# Reshaping a nanobody's interface with a PhoU domain protein

The starting design is a nanobody whose three binding loops, CDR1, CDR2 and CDR3, rest against charged helices of a PhoU domain-containing protein from a Candidatus Bathyarchaeota archaeon. All structures and binding effects here are computed, and none has been tested experimentally.

Target sequence: MTLSDLEDMPSIIKEMGEKALKMISLSITSLRTHDSQLAEKVAQMEKEVDEMYFDFLDKLIEKANITIKCAVSSILIVRYLERIADHATYICESIIYIVTGQKVILR

Starting nanobody: EVQLVESGGGLVQAGGSLRLSCVASGISLKYNTMAWYRQPPGNERDWVATIRGRTPTYADSVKGRFTVSRDNAKNTLYLQMNSLEPEDTATYYCWDDFYEIWGQGTLVTVSS

Computed backbone of the complex, before any changes:
């Protein structure tokens, strides 16, 4: 079983990575400019990454001929991408606290 | 390459209806905030509608008349336009908020 057996799944990983990196970039911009509205945009993008993560897992489960090594490696990659997006959201919670004095959970 | 292609524009009488389509390639629309904008002749682009996940929002000028939706299986964003008025005449553009890309636009002309 090789990466070629994942076919359209590397595209999902690529899109997740692009979104996670953008979320980090936007969270840093939000911190620098104290822009709580931008922080809320990043939090919405986290919900999108979550959906990509679970859709990826569903597709992986349906692959009948994938090796355990390929499956484990793929899950770890998308888990780390999801964790990156989650950390960007945590930064945004801190920004909203700095700007408004209110602690929020943007999950 | 990521592309958005609009279609469905045309000439329609006031009070009529049109349905615009925006087909995406190279990306999955499901995971992105998508929007419709319009550019009346000689004017700037104005926001029309946004869909985030399953949640639509609309400009005040189109609320109740326009409906944004998407079909994830066809990778297509829709704008259903009802009760069209001459003021709705514009080139309509599809926008992907994440990739920050526009389609080429589709012209809607509403005659009185």
């Amino acid at each position: 079983m090789t990466l070629s057996d994942l076919e359209d799944m590397p595209s999902i990983i690529k899109e997740m990575g692009e979104k996670a990196l953008k979320m980090i970039s936007l969270s840093i911009t939000s911190l620098r400019t104290h822009d709580s509205q931008l922080a809320e945009k990043v939090a919405q993008m986290e919900k999108e990454v979550d959906e990509m993560y679970f859709d990826f897992l569903d597709k992986l489960i349906e692959k009948a001929n994938i090796t355990i090594k390929c499956a484990v490696s793929s899950i770890l990659i998308v888990r780390y991408l999801e964790r990156i997006a989650d950390h960007a959201t945590y930064i945004c919670e801190s920004i909203i606290y700095i700007v408004t004095g209110q602690k929020v959970i943007l999950r | 390459e990521v592309q958005l292609v609009e279609s469905g524009g045309g000439l329609v009488q006031a009070g009529g209806s049109l349905r615009l389509s925006c087909v995406a390639s190279g990306i999955s629309l499901k995971y992105n905030t998508m929007a419709w904008y319009r550019q009346p002749p000689g004017n700037e682009r104005d926001w029309v509608a946004t869909i985030r996940g399953r949640t639509p929002t609309y400009a005040d000028s189109v609320k109740g008349r326009f409906t944004v939706s998407r079909d994830n299986a066809k990778n297509t964003l829709y704008l259903q336009m009802n009760s069209l008025e001459p003021e709705d005449t514009a080139t309509y553009y599809c926008w992907d908020d994440f990739y920050e890309i526009w389609g080429q636009g589709t012209l809607v002309t509403v005659s009185s």

Residues are numbered sequentially along each chain, not by an antibody scheme. CDR1 meets the target around Lys19, Glu51, Met52 and Asp55, CDR2 touches its Gln44, and CDR3 reaches its Glu18, Lys19, Lys22, Lys41 and Met45. Each design makes replacements in the reference, the best nanobody so far, and is compared with it.

## 1. Y31V/Y99L

The binder's Tyr31, in CDR1, packs against target Glu51, Met52 and Asp55, hydrogen-bonds to Asp55, and makes a backbone hydrogen bond with Lys19. Tyr99, in CDR3, hydrogen-bonds to target Glu18. In the presence of Y31V/Y99L, predicted binding appears greatly diminished.

No reliable pose emerges. Both replacements remove an aromatic ring and a hydroxyl, but their effects cannot be separated. The starting design remains the reference.

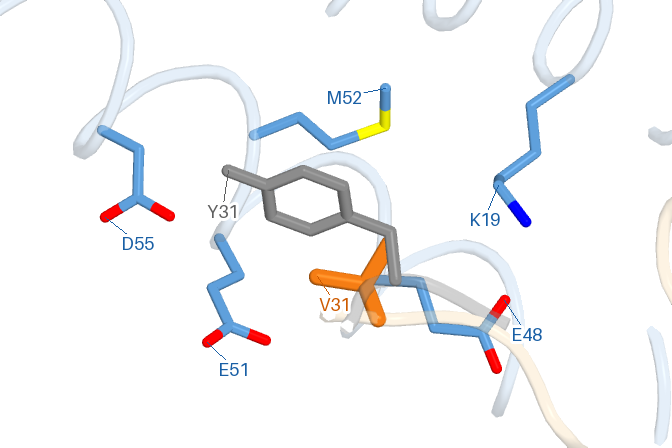
Y31V (old side chain gray, new orange) overlaid on the reference pose, with target Lys19, Glu51, Met52 and Asp55 in blue. In every panel, a dashed line is a polar contact in that particular model; the text goes by what most predictions agree on, which may be fewer bonds.

## 2. F98Y

Phe98, in CDR3, lies against target Glu18, Lys19, Lys22 and Met45. If F98Y were made, binding would probably be severely compromised.

The model cannot place this nanobody with confidence. Tyrosine adds only a hydroxyl, which suggests that the ring's tip has little room or no suitable polar partner.

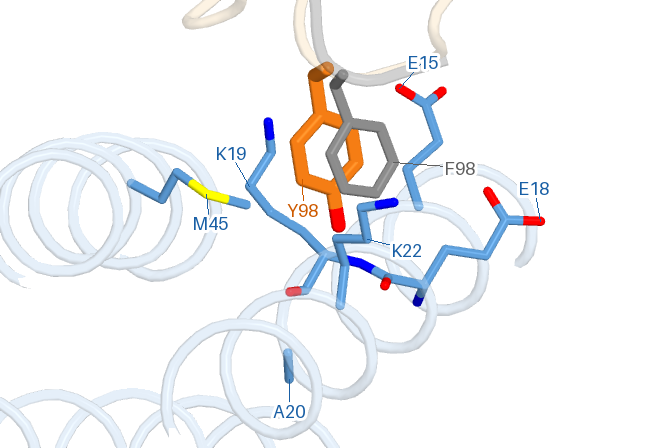
F98Y overlaid on the reference pose near target Glu18, Lys19, Lys22 and Met45.

## 3. Y31L

Here Tyr31 alone changes, where it lies against target Glu51, Met52 and Asp55. Y31L is predicted to strongly disfavor binding.

The pose is uncertain. Leucine remains hydrophobic, but it lacks the flat ring and has no side-chain hydrogen bond to offer Asp55, and either loss could matter.

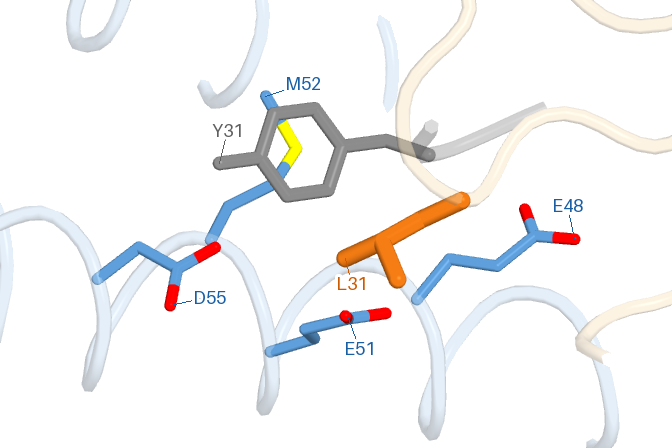
Y31L overlaid on the reference pose beside target Glu51, Met52 and Asp55.

## 4. D97T

Asp97, in CDR3, forms a salt bridge with target Lys41. If D97T is introduced, binding is expected to weaken.

No dependable complex results. Threonine can hydrogen-bond but is neutral, so the lost charge pairing is a likely cause.

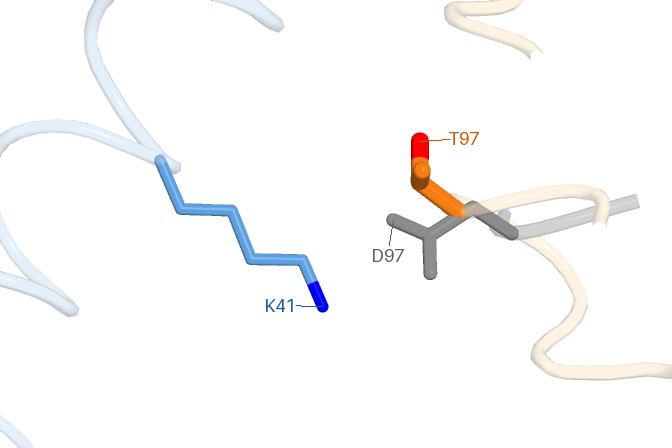
D97T beside target Lys41.

## 5. Y31W

This replacement enlarges the Tyr31 ring, which packs against the target and hydrogen-bonds to its Asp55. In this model, Y31W appears to leave the nanobody worse at binding.

The setback is milder than with leucine, although the pose is again unsettled. Tryptophan may preserve some aromatic packing while placing its hydrogen-bond donor differently.

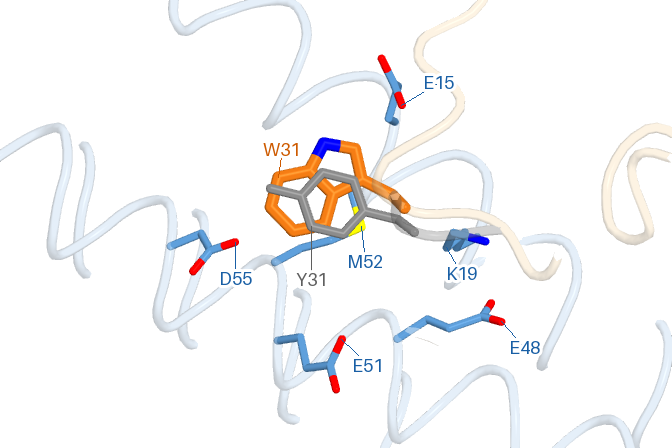
Y31W near target Lys19, Glu51, Met52 and Asp55.

## 6. E100L

Glu100, in CDR3, pairs its negative charge with target Lys22. E100L, compared with the reference, is predicted to reduce affinity.

The model finds no convincing placement. As at position 97, removing an acid that faces a target lysine probably costs useful attraction.

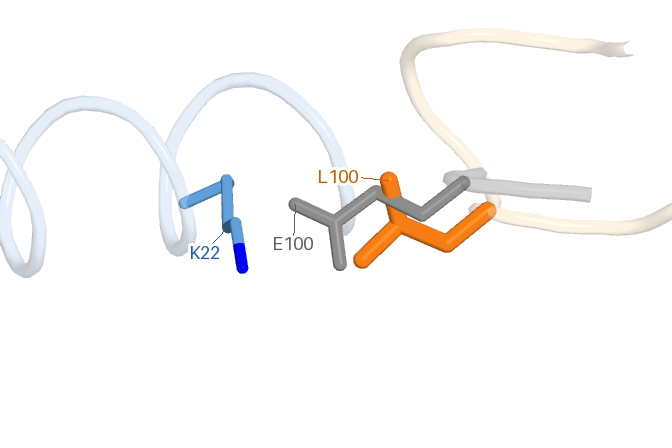
E100L beside target Lys22.

## 7. S28R/R52K

Ser28, in CDR1, only grazes target Glu15, while Arg52, in CDR2, rests on target Gln44. In the presence of S28R/R52K, modeled binding appears enhanced.

Arg28 forms salt bridges with target Asp8 and Glu15, hydrogen-bonds to Ser11 and the Asp8 backbone, and packs along Ile12 and Glu15. It also makes a backbone hydrogen bond with Glu15. Lys52 keeps the Gln44 contact, while the binder's Lys30 stops packing against target Glu51.

Arginine's length and positive charge suit this acidic patch and plausibly explain the gain, though neither replacement is assessed alone. Both enter the reference.

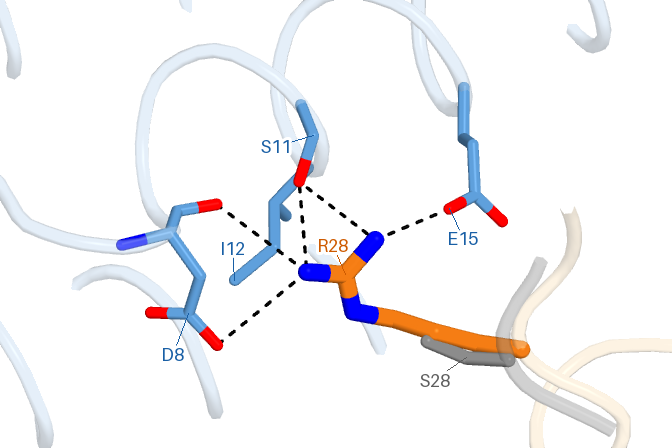
S28R with target Asp8, Ser11, Ile12 and Glu15.

## 8. Y31Q

In the new reference, Tyr31 retains its packing against target Glu51, Met52 and Asp55 and its hydrogen bonds. If Y31Q were made, binding would probably suffer badly.

No credible pose is found. Glutamine can donate hydrogen bonds, so polarity without the ring seems insufficient.

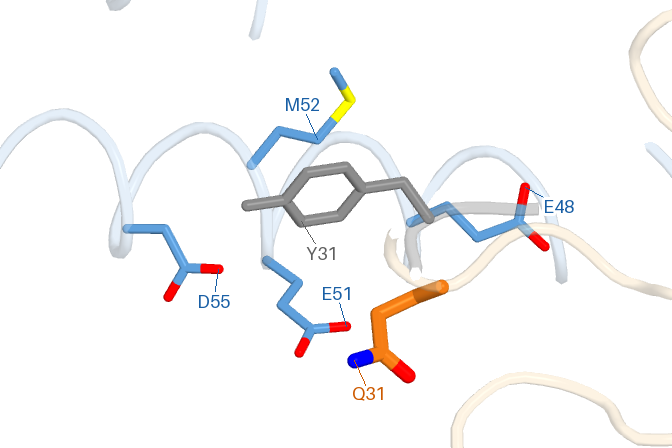
Y31Q overlaid on the reference pose beside target Glu51, Met52 and Asp55.

## 9. Y31N/N32H

Tyr31 and its CDR1 neighbor Asn32 both hydrogen-bond with target Lys19, the tyrosine through a backbone bond. Y31N/N32H is predicted to disfavor binding heavily.

The nanobody's position becomes uncertain. Losing the tyrosine could be enough to explain this, so the design says little about histidine at position 32.

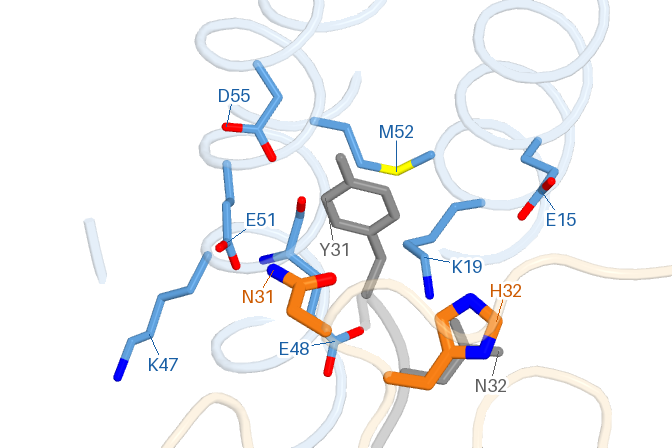
Y31N/N32H overlaid on the reference pose near target Lys19, Glu51, Met52 and Asp55.

## 10. K30R

Lys30, in CDR1, forms salt bridges with target Glu51 and Asp55. If K30R is introduced, binding is expected to weaken sharply.

The model gives no trustworthy pose. Because the positive charge is retained, arginine's bulkier, flatter end may be the difficulty.

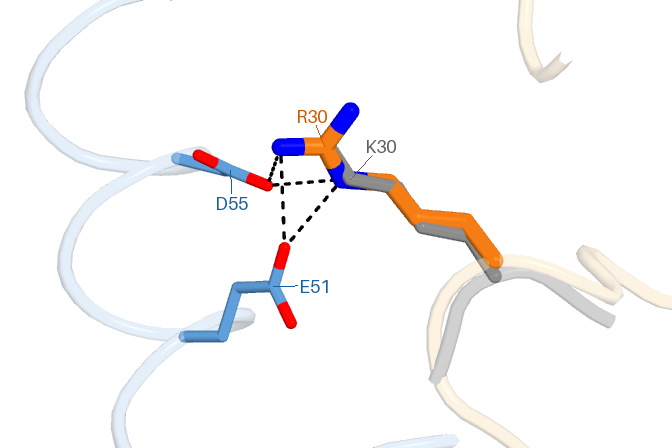
K30R beside target Glu51 and Asp55.

## 11. R28M/Y99N

The binder's Arg28 engages target Asp8, Ser11, Ile12 and Glu15, and its Tyr99 hydrogen-bonds to target Glu18. In this model, R28M/Y99N appears to leave the nanobody far worse at binding.

The complex is poorly defined. Methionine cannot form salt bridges, and asparagine may be too short to reach Glu18, but either change or both could be responsible.

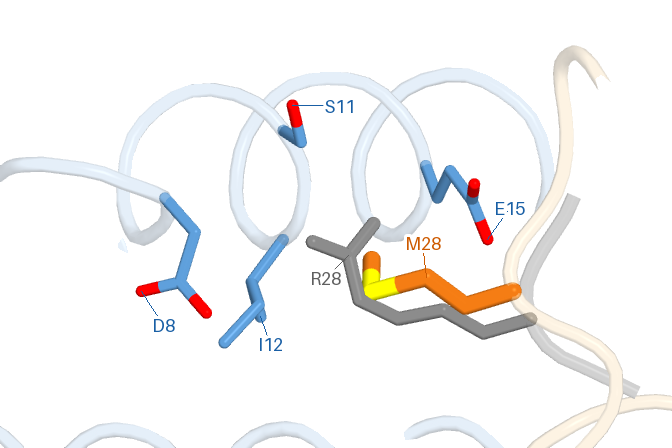
R28M near target Asp8, Ser11, Ile12 and Glu15.

## 12. I27F

Ile27, in CDR1, makes only glancing contact with target Glu15. I27F, compared with the reference, is predicted to enhance affinity.

Phe27 likewise just brushes Glu15, so the contacts do not explain the gain. The ring might support the loop's shape, though that is conjecture. I27F is carried forward.

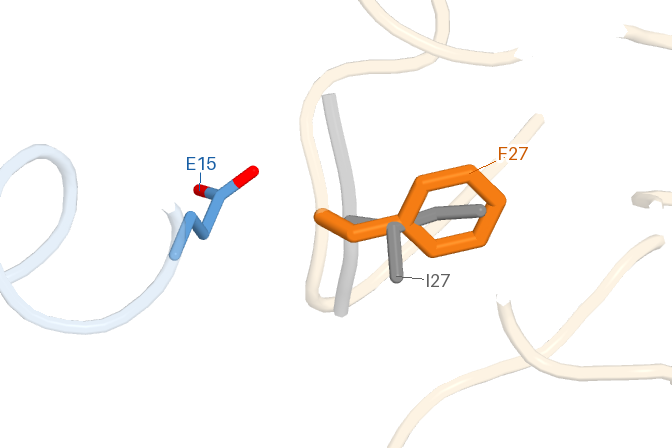
I27F beside target Glu15.

## 13. Y31R

Tyr31 lies against target Met52 and the acidic Glu51 and Asp55. In the presence of Y31R, predicted binding appears much diminished.

No firm pose emerges. Although a positive charge looks complementary, it apparently cannot substitute for tyrosine's shape and hydroxyl.

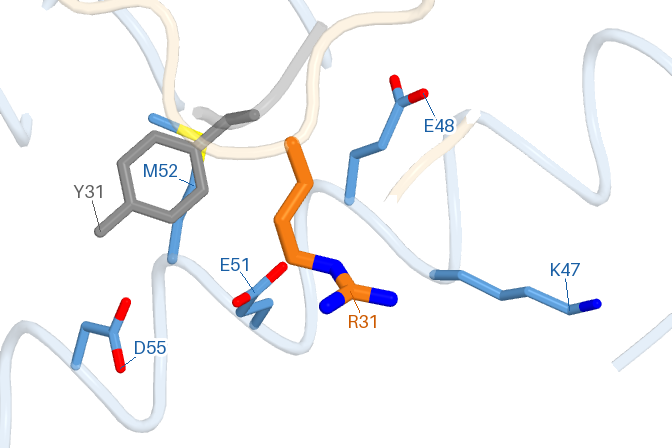
Y31R overlaid on the reference pose near target Glu51, Met52 and Asp55.

## 14. F98V

The binder's Phe98 contacts target Glu18, Lys19, Lys22 and Met45, and now also makes a backbone hydrogen bond with Lys22. If F98V were made, binding would probably be seriously compromised.

Placement is again unreliable. Valine is likely too small to cover the methionine and the nonpolar stems of the charged residues. Together with F98Y, this suggests a close fit around phenylalanine.

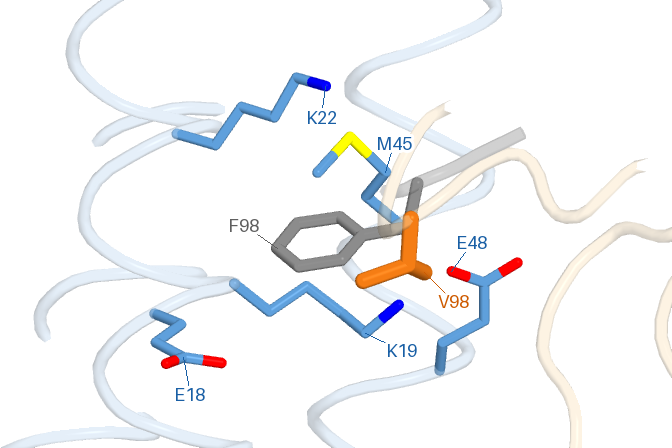
F98V overlaid on the reference pose near target Glu18, Lys19, Lys22 and Met45.

## 15. G53L

Gly53, in CDR2, has no side chain and scarcely reaches target Gln44. G53L is predicted to favor binding.

Leu53 settles against target Lys47, Glu48 and Glu51, while the binder's Lys30 gives up its salt bridge with Glu51. Charged side chains have hydrocarbon stems, and covering these probably outweighs the lost pairing. G53L joins the reference.

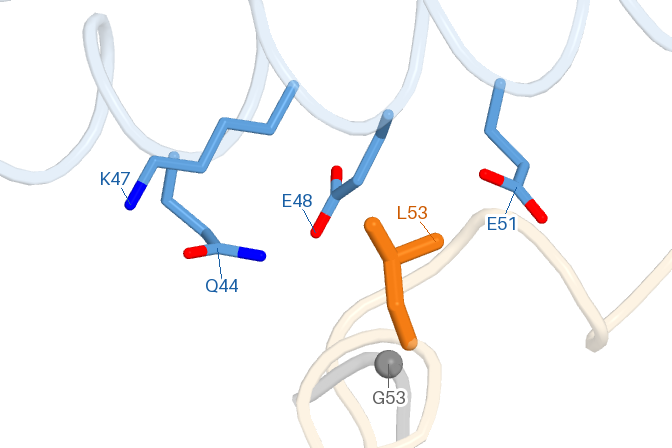
G53L with target Gln44, Lys47, Glu48 and Glu51.

## 16. K30R

The binder's Lys30 now forms a salt bridge only with target Asp55. If K30R is introduced into this reference, binding is expected to weaken.

Arg30 pairs with both Glu51 and Asp55, so the contacts do not account for the decline. An added salt bridge need not make a better design. Lysine is preferred in both backgrounds and stays.

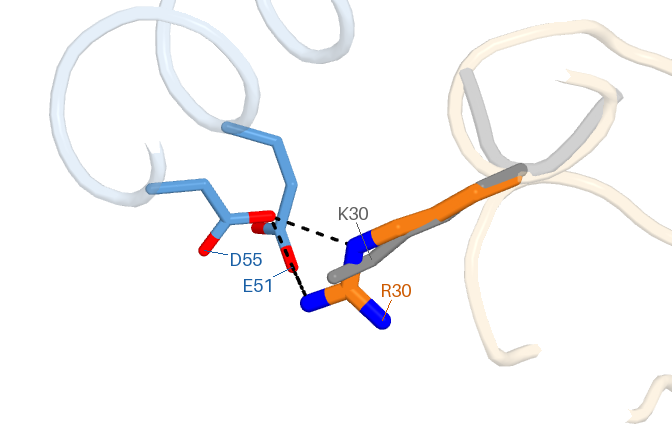
K30R with target Glu51 and Asp55.

## The resulting nanobody

The best design carries I27F/S28R/R52K/G53L. It is predicted to bind far better than the starting design, and its interface is modeled with confidence.

Final nanobody: EVQLVESGGGLVQAGGSLRLSCVASGFRLKYNTMAWYRQPPGNERDWVATIKLRTPTYADSVKGRFTVSRDNAKNTLYLQMNSLEPEDTATYYCWDDFYEIWGQGTLVTVSS

Some unchanged binder residues also have new contacts in this model. Thr33 hydrogen-bonds to target Glu48, Arg54 forms a salt bridge with Glu51, and Glu100 pairs with Lys41 as well as Lys22.

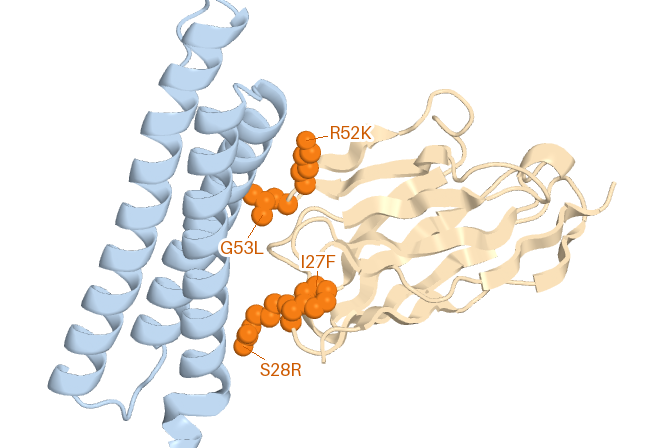
The final complex, with the target pale blue, the nanobody pale orange and the changed side chains as orange spheres.

## What this target wants from a binder

The predictions favor two aromatic anchors on the binder: Tyr31 against target Glu51, Met52 and Asp55, and Phe98 against Glu18, Lys19, Lys22 and Met45. Around them, they favor matched charges, with Asp97 and Glu100 facing the target's Lys41 and Lys22, and Lys30 facing its Asp55.

The favored additions lie where the starting nanobody makes little contact. Arginine at position 28, assessed alongside Lys52, reaches the target's acidic Asp8 and Glu15, and leucine at 53 covers the stems of its Lys47, Glu48 and Glu51. Phenylalanine at 27 is favored for reasons that remain unclear.

The predictions argue against neutralizing the CDR3 acids, replacing either anchor even with another aromatic residue, or exchanging Lys30 for arginine. Keeping the binder's Asn32 and Tyr99 preserves modeled hydrogen bonds to target Lys19 and Glu18, although their individual importance is unresolved.